The target is a copper-zinc superoxide dismutase from a decapod crustacean, an enzyme that converts superoxide into oxygen and hydrogen peroxide. The sequence here may be just one domain of it.

Target sequence: MYAKCDLQPNVDVPESTVGGSIVISQLRGGKGPVYFDLKLSGFDVASTGRIHGFHVHERAVTDGSCGSTGGHFNPHGQTHGAQDASVRHVGDLGNIEVDENGNLDGHIVTDRLVAFSGPNNIISKAIVVHAGEDDLGLGGDSGSPATGNAGGRLACCNIHIKVVPYFRFKG

The site combines strand residues (M1, Y2, K4, V23, S25, Q26, Y35, D37, G106, H107, I108) with loop residues (L27, R28, K162, V163, V164, P165, R168). It mixes greasy and aromatic surface with positive charges at K4, R28, K162 and R168, and a negative one at D37.

The binder is an 81-residue helical miniprotein that meets this site mainly through helices 1 and 4.

Starting design: GLSEEEAEEFADDLILLRVLGNGRYYEEVLAKYRAKAEDESLDEEVREVARELAEEIEKNGKDLARAAEAAAEVLEAVIEQ

Predicted complex (target, then binder):
Amino acid sequence: MYAKCDLQPNVDVPESTVGGSIVISQLRGGKGPVYFDLKLSGFDVASTGRIHGFHVHERAVTDGSCGSTGGHFNPHGQTHGAQDASVRHVGDLGNIEVDENGNLDGHIVTDRLVAFSGPNNIISKAIVVHAGEDDLGLGGDSGSPATGNAGGRLACCNIHIKVVPYFRFKG
Amino acid sequence: GLSEEEAEEFADDLILLRVLGNGRYYEEVLAKYRAKAEDESLDEEVREVARELAEEIEKNGKDLARAAEAAAEVLEAVIEQ
């Protein structure tokens, strides 16, 4: 099963050129992890560094504004945490690290909590790439358990199901 | 058209090729698709898809991630027909 997110710069951040494609996959049966295959570019490393918060947000992008996506996808009412923490938002996928030229190609984020069905379903949600590093809930201030202090939103996209798993049986 | 089971099997193979990224899975998937392309017990459409995927995988074989990605795009295009 496949989904795709065509990452676009946040219209609210005119200087952002962050974008790319994210191919999201899970083996049939829906029991294994979900894989996020990243091909990203356009990061201004001198301005925003190399480490960026990577999250699923609760609402789709409606006008190219990444603010429209709301907060981190959190169907179970948990606080913010690391991807491997027992307490985390479902959308808390940790950090990604781009190279010195502002590119990331061939990196796979793997997660066992997100899904393509049920309460943790990420279809029609948004992915947001943040300007700053996610402190993984360990920052020690009130922002940390809420957002991980990852800062502004450089780019976002809507998660769309790919038709690859749709079938028509010959009659 | 491909059956649901046939299309999912192709898709799973390409997911694993992408994720595992090793020569053993490359060789296994390529051999599987070449055998399918020549298996006269399979529908002509399945044989054609297997042939096209094998060609795309082989063309990109040194870059396993690219091979899997290119083959997945071919599979998507066939299914959308």
């Amino acid at each position: 099963m496949y989904a795709k997110c065509d990452l676009q710069p946040n219209v609210d951040v005119p200087e952002s050129t962050v974008g790319g494609s994210i191919v999201i996959s899970q083996l049939r049966g829906g029991k294994g992890p979900v894989y996020f295959d990243l091909k990203l570019s356009g990061f201004d490393v001198a301005s925003t560094g190399r480490i960026h918060g990577f999250h699923v947000h609760e609402r789709a992008v409606t006008d190219g504004s990444c603010g429209s996506t709301g907060g981190h996808f959190n169907p179970h009412g948990q606080t913010h945490g690391a991807q491997d923490a027992s307490v985390r938002h479902v959308g808390d996928l940790g950090n990604i690290e781009v190279d010195e030229n502002g590119n990331l190609d061939g990196h796979i984020v793997t997660d066992r909590l997100v899904a393509f069905s049920g309460p943790n379903n990420i279809i029609s949600k948004a992915i947001v790439v943040h300007a700053g590093e996610d402190d993984l809930g360990l920052g020690g201030d009130s922002g940390s358990p809420a957002t991980g202090n990852a800062g502004g939103r450089l780019a976002c996209c809507n998660i769309h199901i790919k038709v690859v798993p749709y079938f028509r049986f010959k009659g | 058209g491909l059956s649901e089971e046939e299309a999912e099997e192709f898709a799973d193979d390409l997911i694993l090729l992408r994720v595992l990224g090793n020569g053993r899975y490359y060789e296994e998937v390529l051999a599987k698709y070449r055998a399918k392309a020549e298996d006269e017990s399979l529908d002509e459409e399945v044989r054609e898809v297997a042939r096209e995927l094998a060609e795309e995988i082989e063309k990109n074989g040194k870059d396993l991630a690219r091979a899997a990605e290119a083959a997945a795009e071919v599979l998507e295009a066939v299914i959308e027909q």

All the structures and binding outcomes below are computed predictions; nothing here has been measured. Each mutant is compared with the incumbent, the best design so far, and replaces it only if it is predicted to bind better.

## R18K

Binder residue R18, on helix 1, forms a salt bridge with target D37 and packs against I108. Can lysine, which is also positively charged, do the same job?

Result: Predicted affinity is lower, so the starting design remains the incumbent. The model does not settle on a trustworthy placement for the mutant, so its new contacts can't be read. Since lysine keeps the charge, charge alone probably isn't what matters; arginine's broader head group may also count.

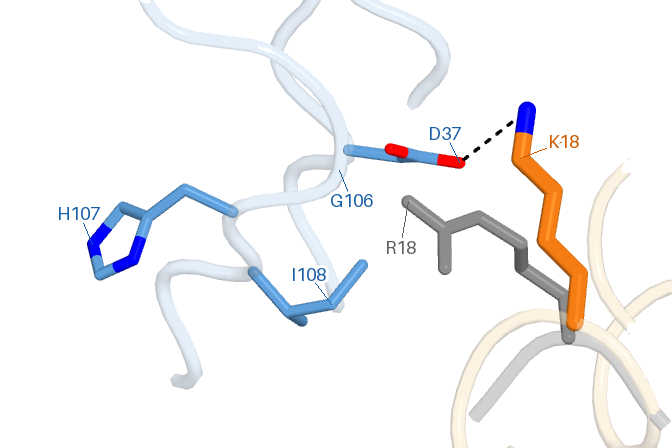
Close-up of R18K, with the old side chain in gray, the new one in orange, and target residues D37, G106, H107 and I108 in blue. Here and below, any dashes link polar atoms that lie close in one sampled model; a bond that most other predictions lack is treated as absent in the text.

## R18H

The same arginine, with its salt bridge to D37 and its packing on I108, now becomes histidine. Is a smaller ring that is mostly uncharged at neutral pH enough?

Result: The mutation is predicted to diminish binding, and the incumbent stays. Again the modelled pose is too uncertain to show what H18 touches. A likely reason is that histidine offers D37 a weaker positive partner than arginine does.

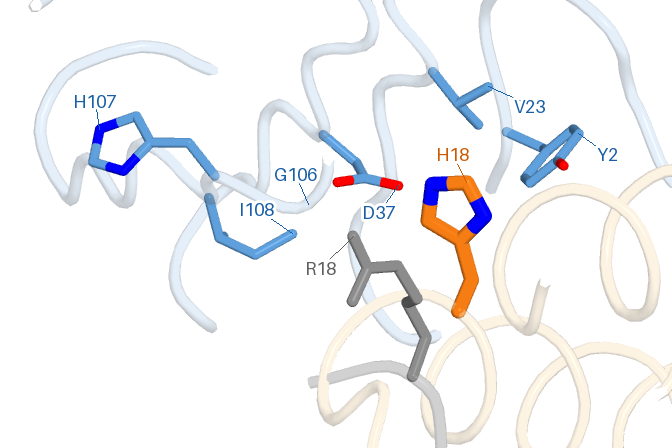
Close-up of R18H beside target residues Y2, V23, D37, G106, H107 and I108.

## A11W

A11 sits on helix 1 and only grazes target Y2. Would a large aromatic side chain make more of that neighbor?

Result: Predicted affinity is about level with the incumbent, which is kept. W11 does pack against Y2, but the pose shifts and I15 loses its own packing on Y2. The new contact seems to replace an old one rather than add to it.

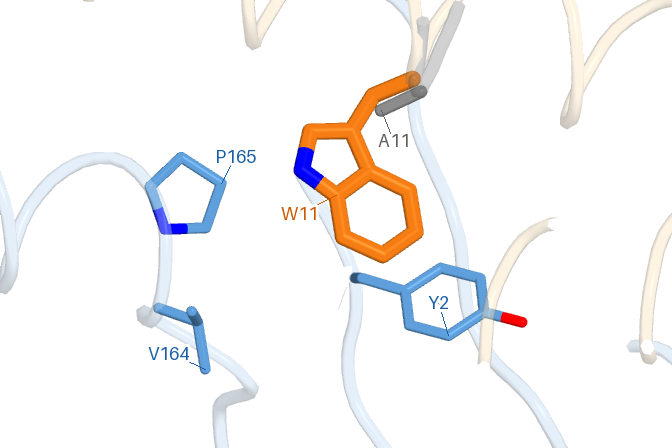
Close-up of A11W beside target residues Y2, V164 and P165.

## D12S

D12, on helix 1, packs against target L27 and R28. Its side chain also forms a salt bridge with R28 and a hydrogen bond to that residue's backbone. Can serine, small and polar but uncharged, stand in?

Result: Predicted affinity is much lower, and the incumbent stays. No reliable pose emerges for S12, so its contacts are unknown. The plainest inference is that losing the negative charge opposite R28 is costly.

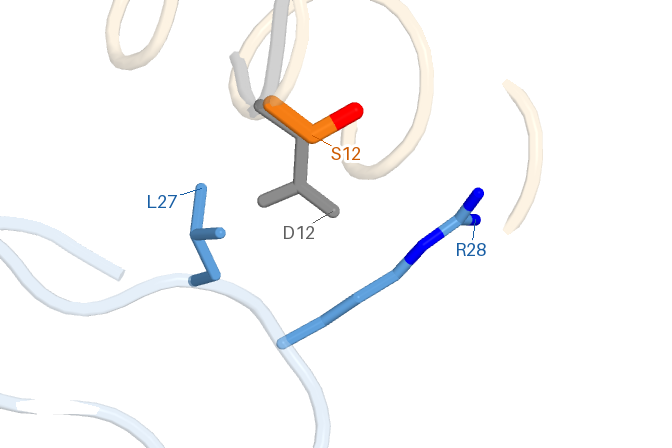
Close-up of D12S, laid onto the incumbent's pose, beside target residues L27 and R28.

## E4Q

E4 lies near the start of helix 1, in marginal contact with target P165 and F167. What happens if its charge is removed while its size stays nearly the same?

Result: The mutant is predicted to bind about as well as the incumbent, which holds its place. Q4 now packs against Y166 and F167, yet this brings no predicted gain. The original contact was slight, so there was probably little at stake here.

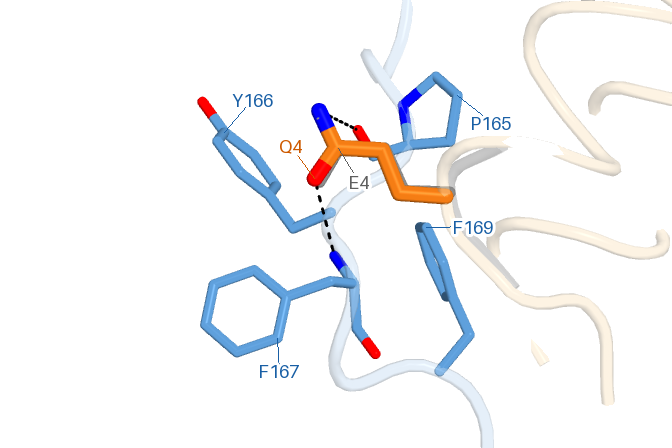
Close-up of E4Q beside target residues P165, Y166, F167 and F169.

## L16Y

L16, on helix 1, packs against target L27, one greasy side chain on another. Does tyrosine, larger and carrying a polar hydroxyl, suit the same spot?

Result: The mutation is predicted to diminish binding, so the incumbent is unchanged. The model gives no dependable placement for Y16. Tyrosine's extra bulk or its polar group may fit poorly where leucine met leucine.

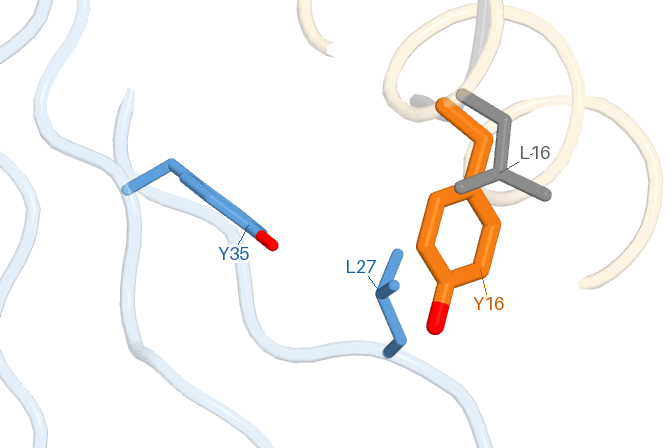
Close-up of L16Y beside target residues L27 and Y35.

## E76I

E76, on helix 4, packs against target K162 and forms a salt bridge with it. Isoleucine gives up that charge pairing for a greasy, branched side chain. Is the trade worthwhile?

Result: The mutation is predicted to boost binding, and E76I becomes part of the incumbent. I76 packs on both Y2 and K162. The pose also shifts: A7 now packs on V164 and A11 on Y2, while R66 comes near the like-charged K39. Greasy contact with Y2 may outweigh the lost salt bridge, though the shift makes it hard to credit that contact alone.

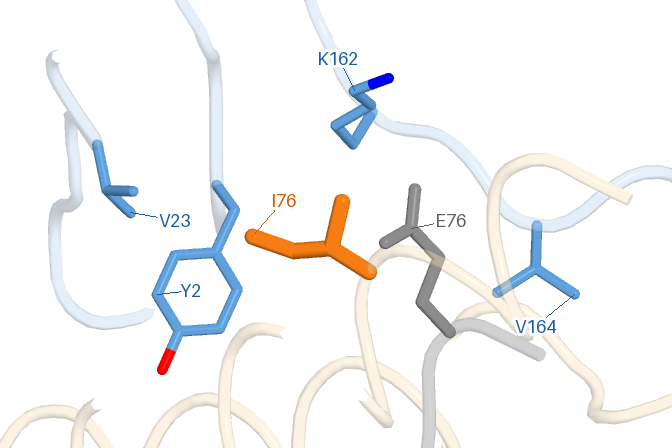
Close-up of E76I beside target residues Y2, V23, K162 and V164.

## V19Y

V19, on helix 1, packs against target Y35. Would tyrosine, with an aromatic ring and a hydroxyl, use this spot more fully?

Result: Predicted affinity barely moves, and the incumbent carrying I76 stays. Y19 packs on Y35 and I108 and hydrogen-bonds to D37. Elsewhere, R18 loses its hydrogen bond to the backbone of G106 and E73 loses its salt bridge with K4, though R66 also moves clear of K39. Gains and losses may roughly cancel.

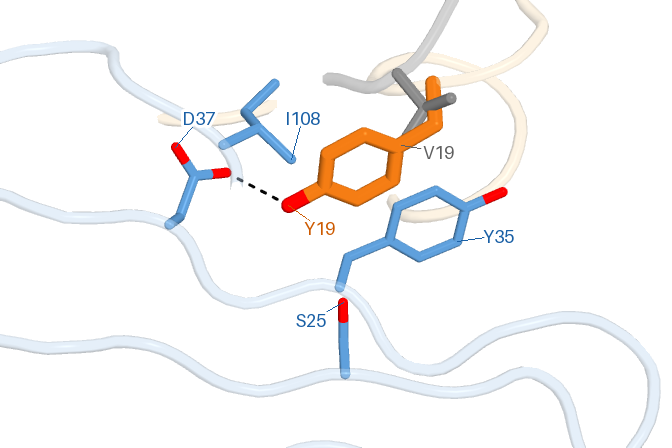
Close-up of V19Y beside target residues S25, Y35, D37 and I108.

## S3L

S3 is in the loop before helix 1 and has no steady contact with the target. Does a greasy leucine find anything useful there?

Result: Predicted affinity is higher, and S3L joins I76 in the incumbent. The visible change is small: L3 only lightly touches F167 and R168. A larger nonpolar side chain may help cover this edge of the site, but such faint contacts don't fully explain the gain.

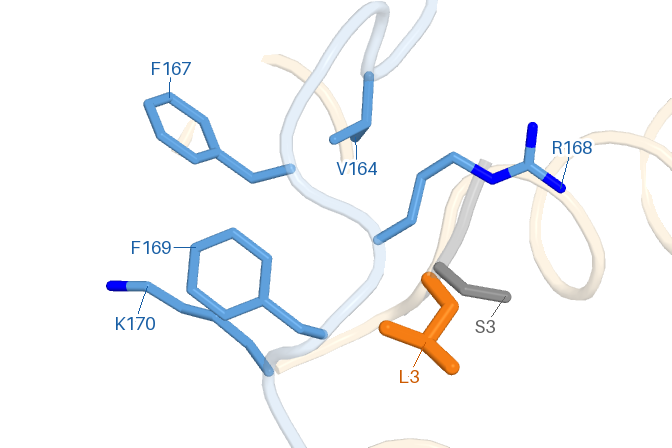
Close-up of S3L beside target residues V164, F167, R168, F169 and K170.

## E4L

In the current incumbent, E4 packs against target V164. Would swapping its charge for a greasy side chain strengthen this end of helix 1?

Result: No real change in predicted affinity, so the incumbent stays. L4 packs on F169 instead of V164, and R66 is no longer close to K39. One greasy neighbor has apparently been exchanged for another, with little net effect.

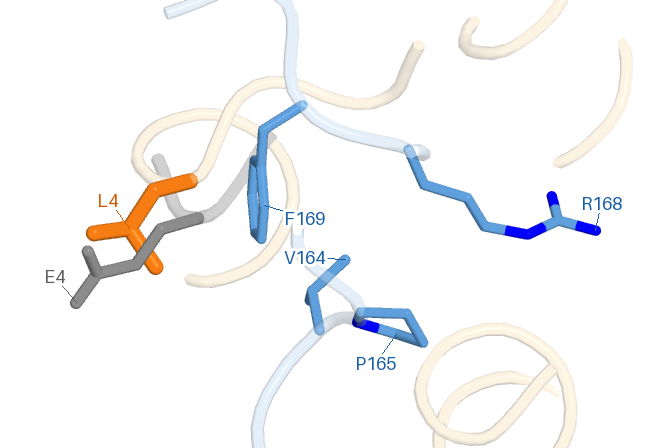
Close-up of E4L beside target residues V164, P165, R168 and F169.

## L14F

L14, on helix 1, makes only marginal contact with target Y2. Can this position take a bulkier, aromatic side chain?

Result: The mutation is predicted to diminish binding severely, and the incumbent is kept. No credible pose is found for F14, and the faint contact with Y2 can't account for so large a drop. The added bulk may disturb packing within the binder itself, but that is a guess.

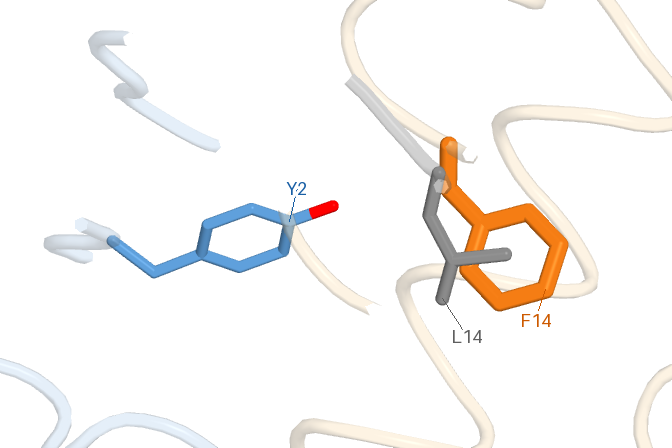
Close-up of L14F beside target residue Y2.

## E80K

E80, near the end of helix 4, packs against target K162 and forms a salt bridge with it. What if its charge is reversed?

Result: Predicted affinity is lower, and the incumbent remains. K80 now sits near K162 with the same positive charge, and I79 loses its packing on V164. Repulsion where there had been attraction is the likely reason.

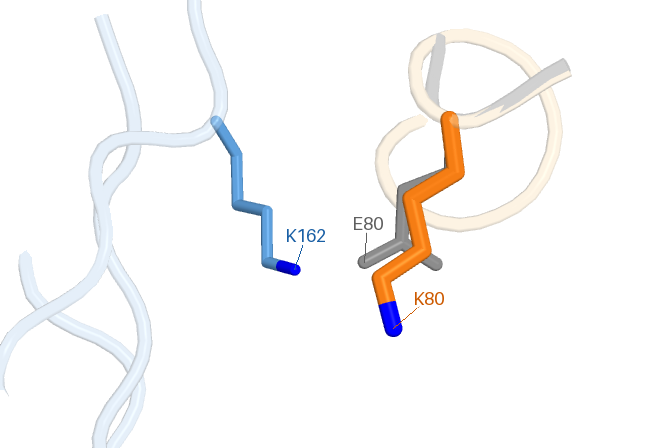
Close-up of E80K beside target residue K162.

## R18F

In the incumbent, R18 has its salt bridge with target D37, packing on I108, and a side-chain hydrogen bond to the backbone of G106. Phenylalanine could still offer greasy contact, but no charge. Is that enough?

Result: The mutant is predicted to bind far worse, so the incumbent stays. Its pose is too uncertain to read any contacts for F18. The likely reason is that an uncharged, nonpolar ring can't pair with D37.

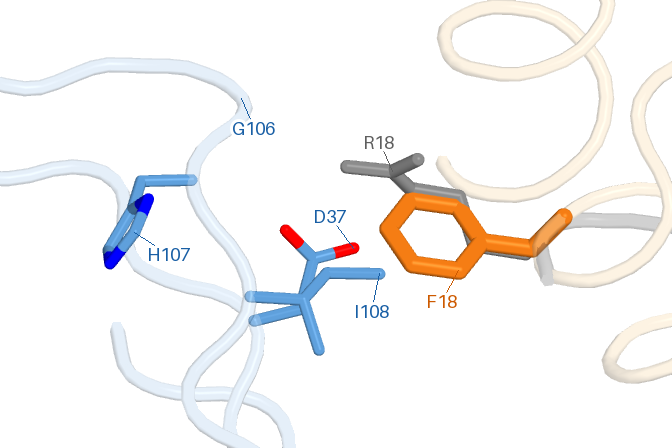
Close-up of R18F, laid onto the incumbent's pose, beside target residues D37, G106, H107 and I108.

## E69Q

E69, on helix 4, has mixed surroundings: a salt bridge with target K39, but also two like-charged neighbors, D37 and D105. Does it help to remove the charge and keep the polarity?

Result: The mutation is predicted to boost binding, and E69Q joins I76 and L3 in the incumbent. Q69 hydrogen-bonds to D37. The salt bridge with K39 is gone, but so is the repulsion from two aspartates, which probably matters more.

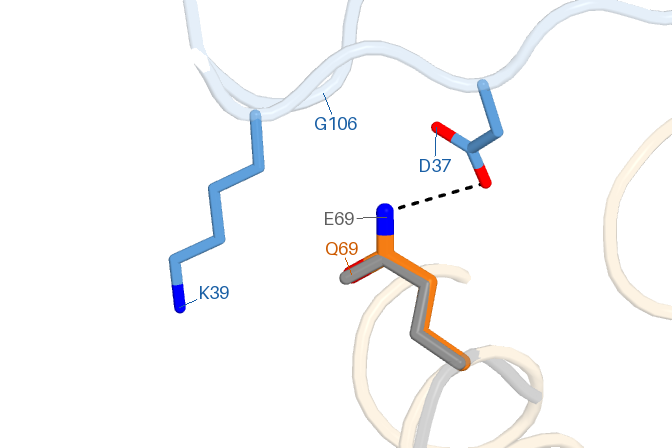
Close-up of E69Q beside target residues D37, K39 and G106.

## L64Y

L64 is on helix 4 and has no steady contact with the target. Would a longer aromatic side chain reach it?

Result: Predicted affinity is essentially the same, and the incumbent stays. Y64 makes no steady contact either, so the interface offers no reason to expect a change.

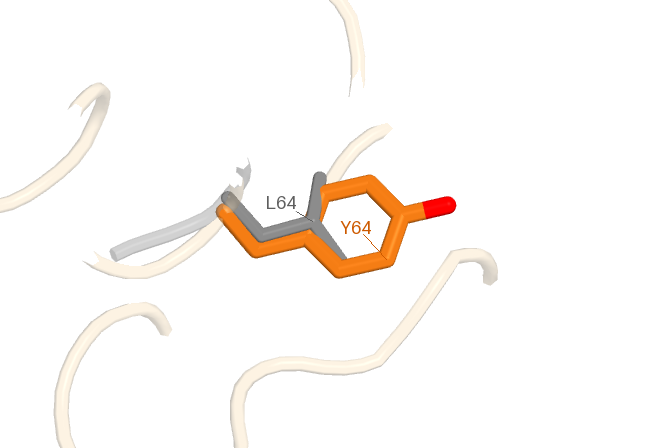
Close-up of L64Y, with no target residue near enough to be drawn.

## V19Y, now alongside Q69

V19 still packs against target Y35, but the incumbent now has Q69 hydrogen-bonded to D37. Does tyrosine behave as it did before?

Result: This time predicted affinity is much lower, and the incumbent is kept. Y19 again packs on Y35 and I108 and hydrogen-bonds to D37. However, the pose shifts, Q69 loses its hydrogen bond to D37, and R18 loses the one to the backbone of G106. Y19 and Q69 may be competing for the same aspartate, a conflict that didn't exist when residue 69 was glutamate.

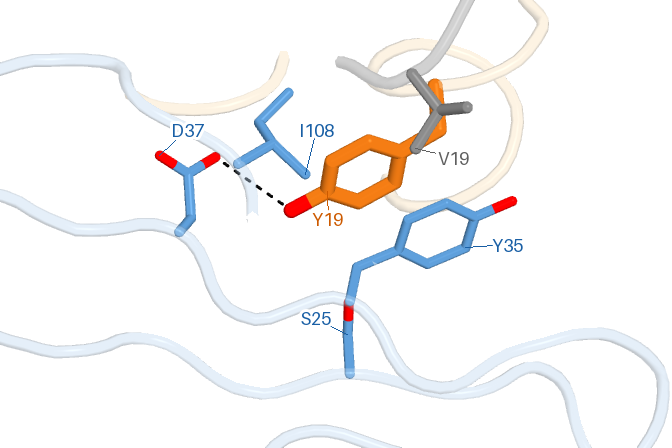
Close-up of V19Y beside target residues S25, Y35, D37 and I108.

## The final design

The last incumbent is the overall best. It carries S3L, E69Q and E76I, and its predicted affinity is far higher than that of the starting design.

Final design: GLLEEEAEEFADDLILLRVLGNGRYYEEVLAKYRAKAEDESLDEEVREVARELAEEIEKNGKDLARAAQAAAEVLIAVIEQ

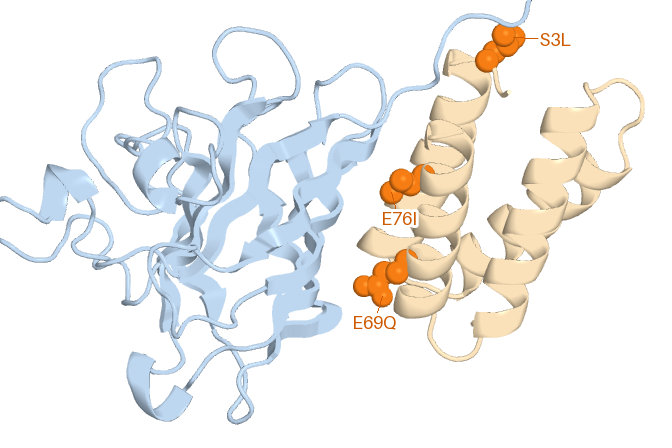
The whole final complex, with the target in pale blue, the binder in pale orange, and the side chains that differ from the start as orange spheres.

## What this target wants from a binder

The predictions favor a greasy stripe along helix 1, flanked by well-matched charges. In the final model, I15 packs on Y2, S25, L27 and Y35, L16 on L27, and V19 on Y35. Leucine is the better-supported choice at 16, where tyrosine is predicted to hurt. At 19, valine is the safer one: tyrosine was neutral at first, then strongly unfavorable once Q69 was present.

Charge needs a specific partner. An acid at 12 faces R28, and the one serine tried there is predicted to cost a great deal. Arginine at 18 faces D37, and lysine, histidine and phenylalanine all do worse, so a positive charge alone doesn't seem to suffice.

Helix 4 needs finer judgment around K162. The predictions favor isoleucine at 76, where it also reaches Y2, but an acid at 80, where lysine brings like charges together. At 69, near D37 and D105, neutral, polar glutamine is preferred to glutamate.

At the edge, leucine at 3 is predicted to help, and in the final model it packs on R168, though the reason is less certain. Position 4 tolerates glutamate, glutamine or leucine, and tryptophan at 11 gains nothing. Position 14 is a warning: phenylalanine is predicted to be very harmful there, even though leucine hardly touches the target.

The broad advice is to keep greasy side chains over Y2, L27 and Y35, to pair charges with R28, D37 and K162, and to avoid placing like charges together. A new contact is worth having only if it doesn't displace one that already works.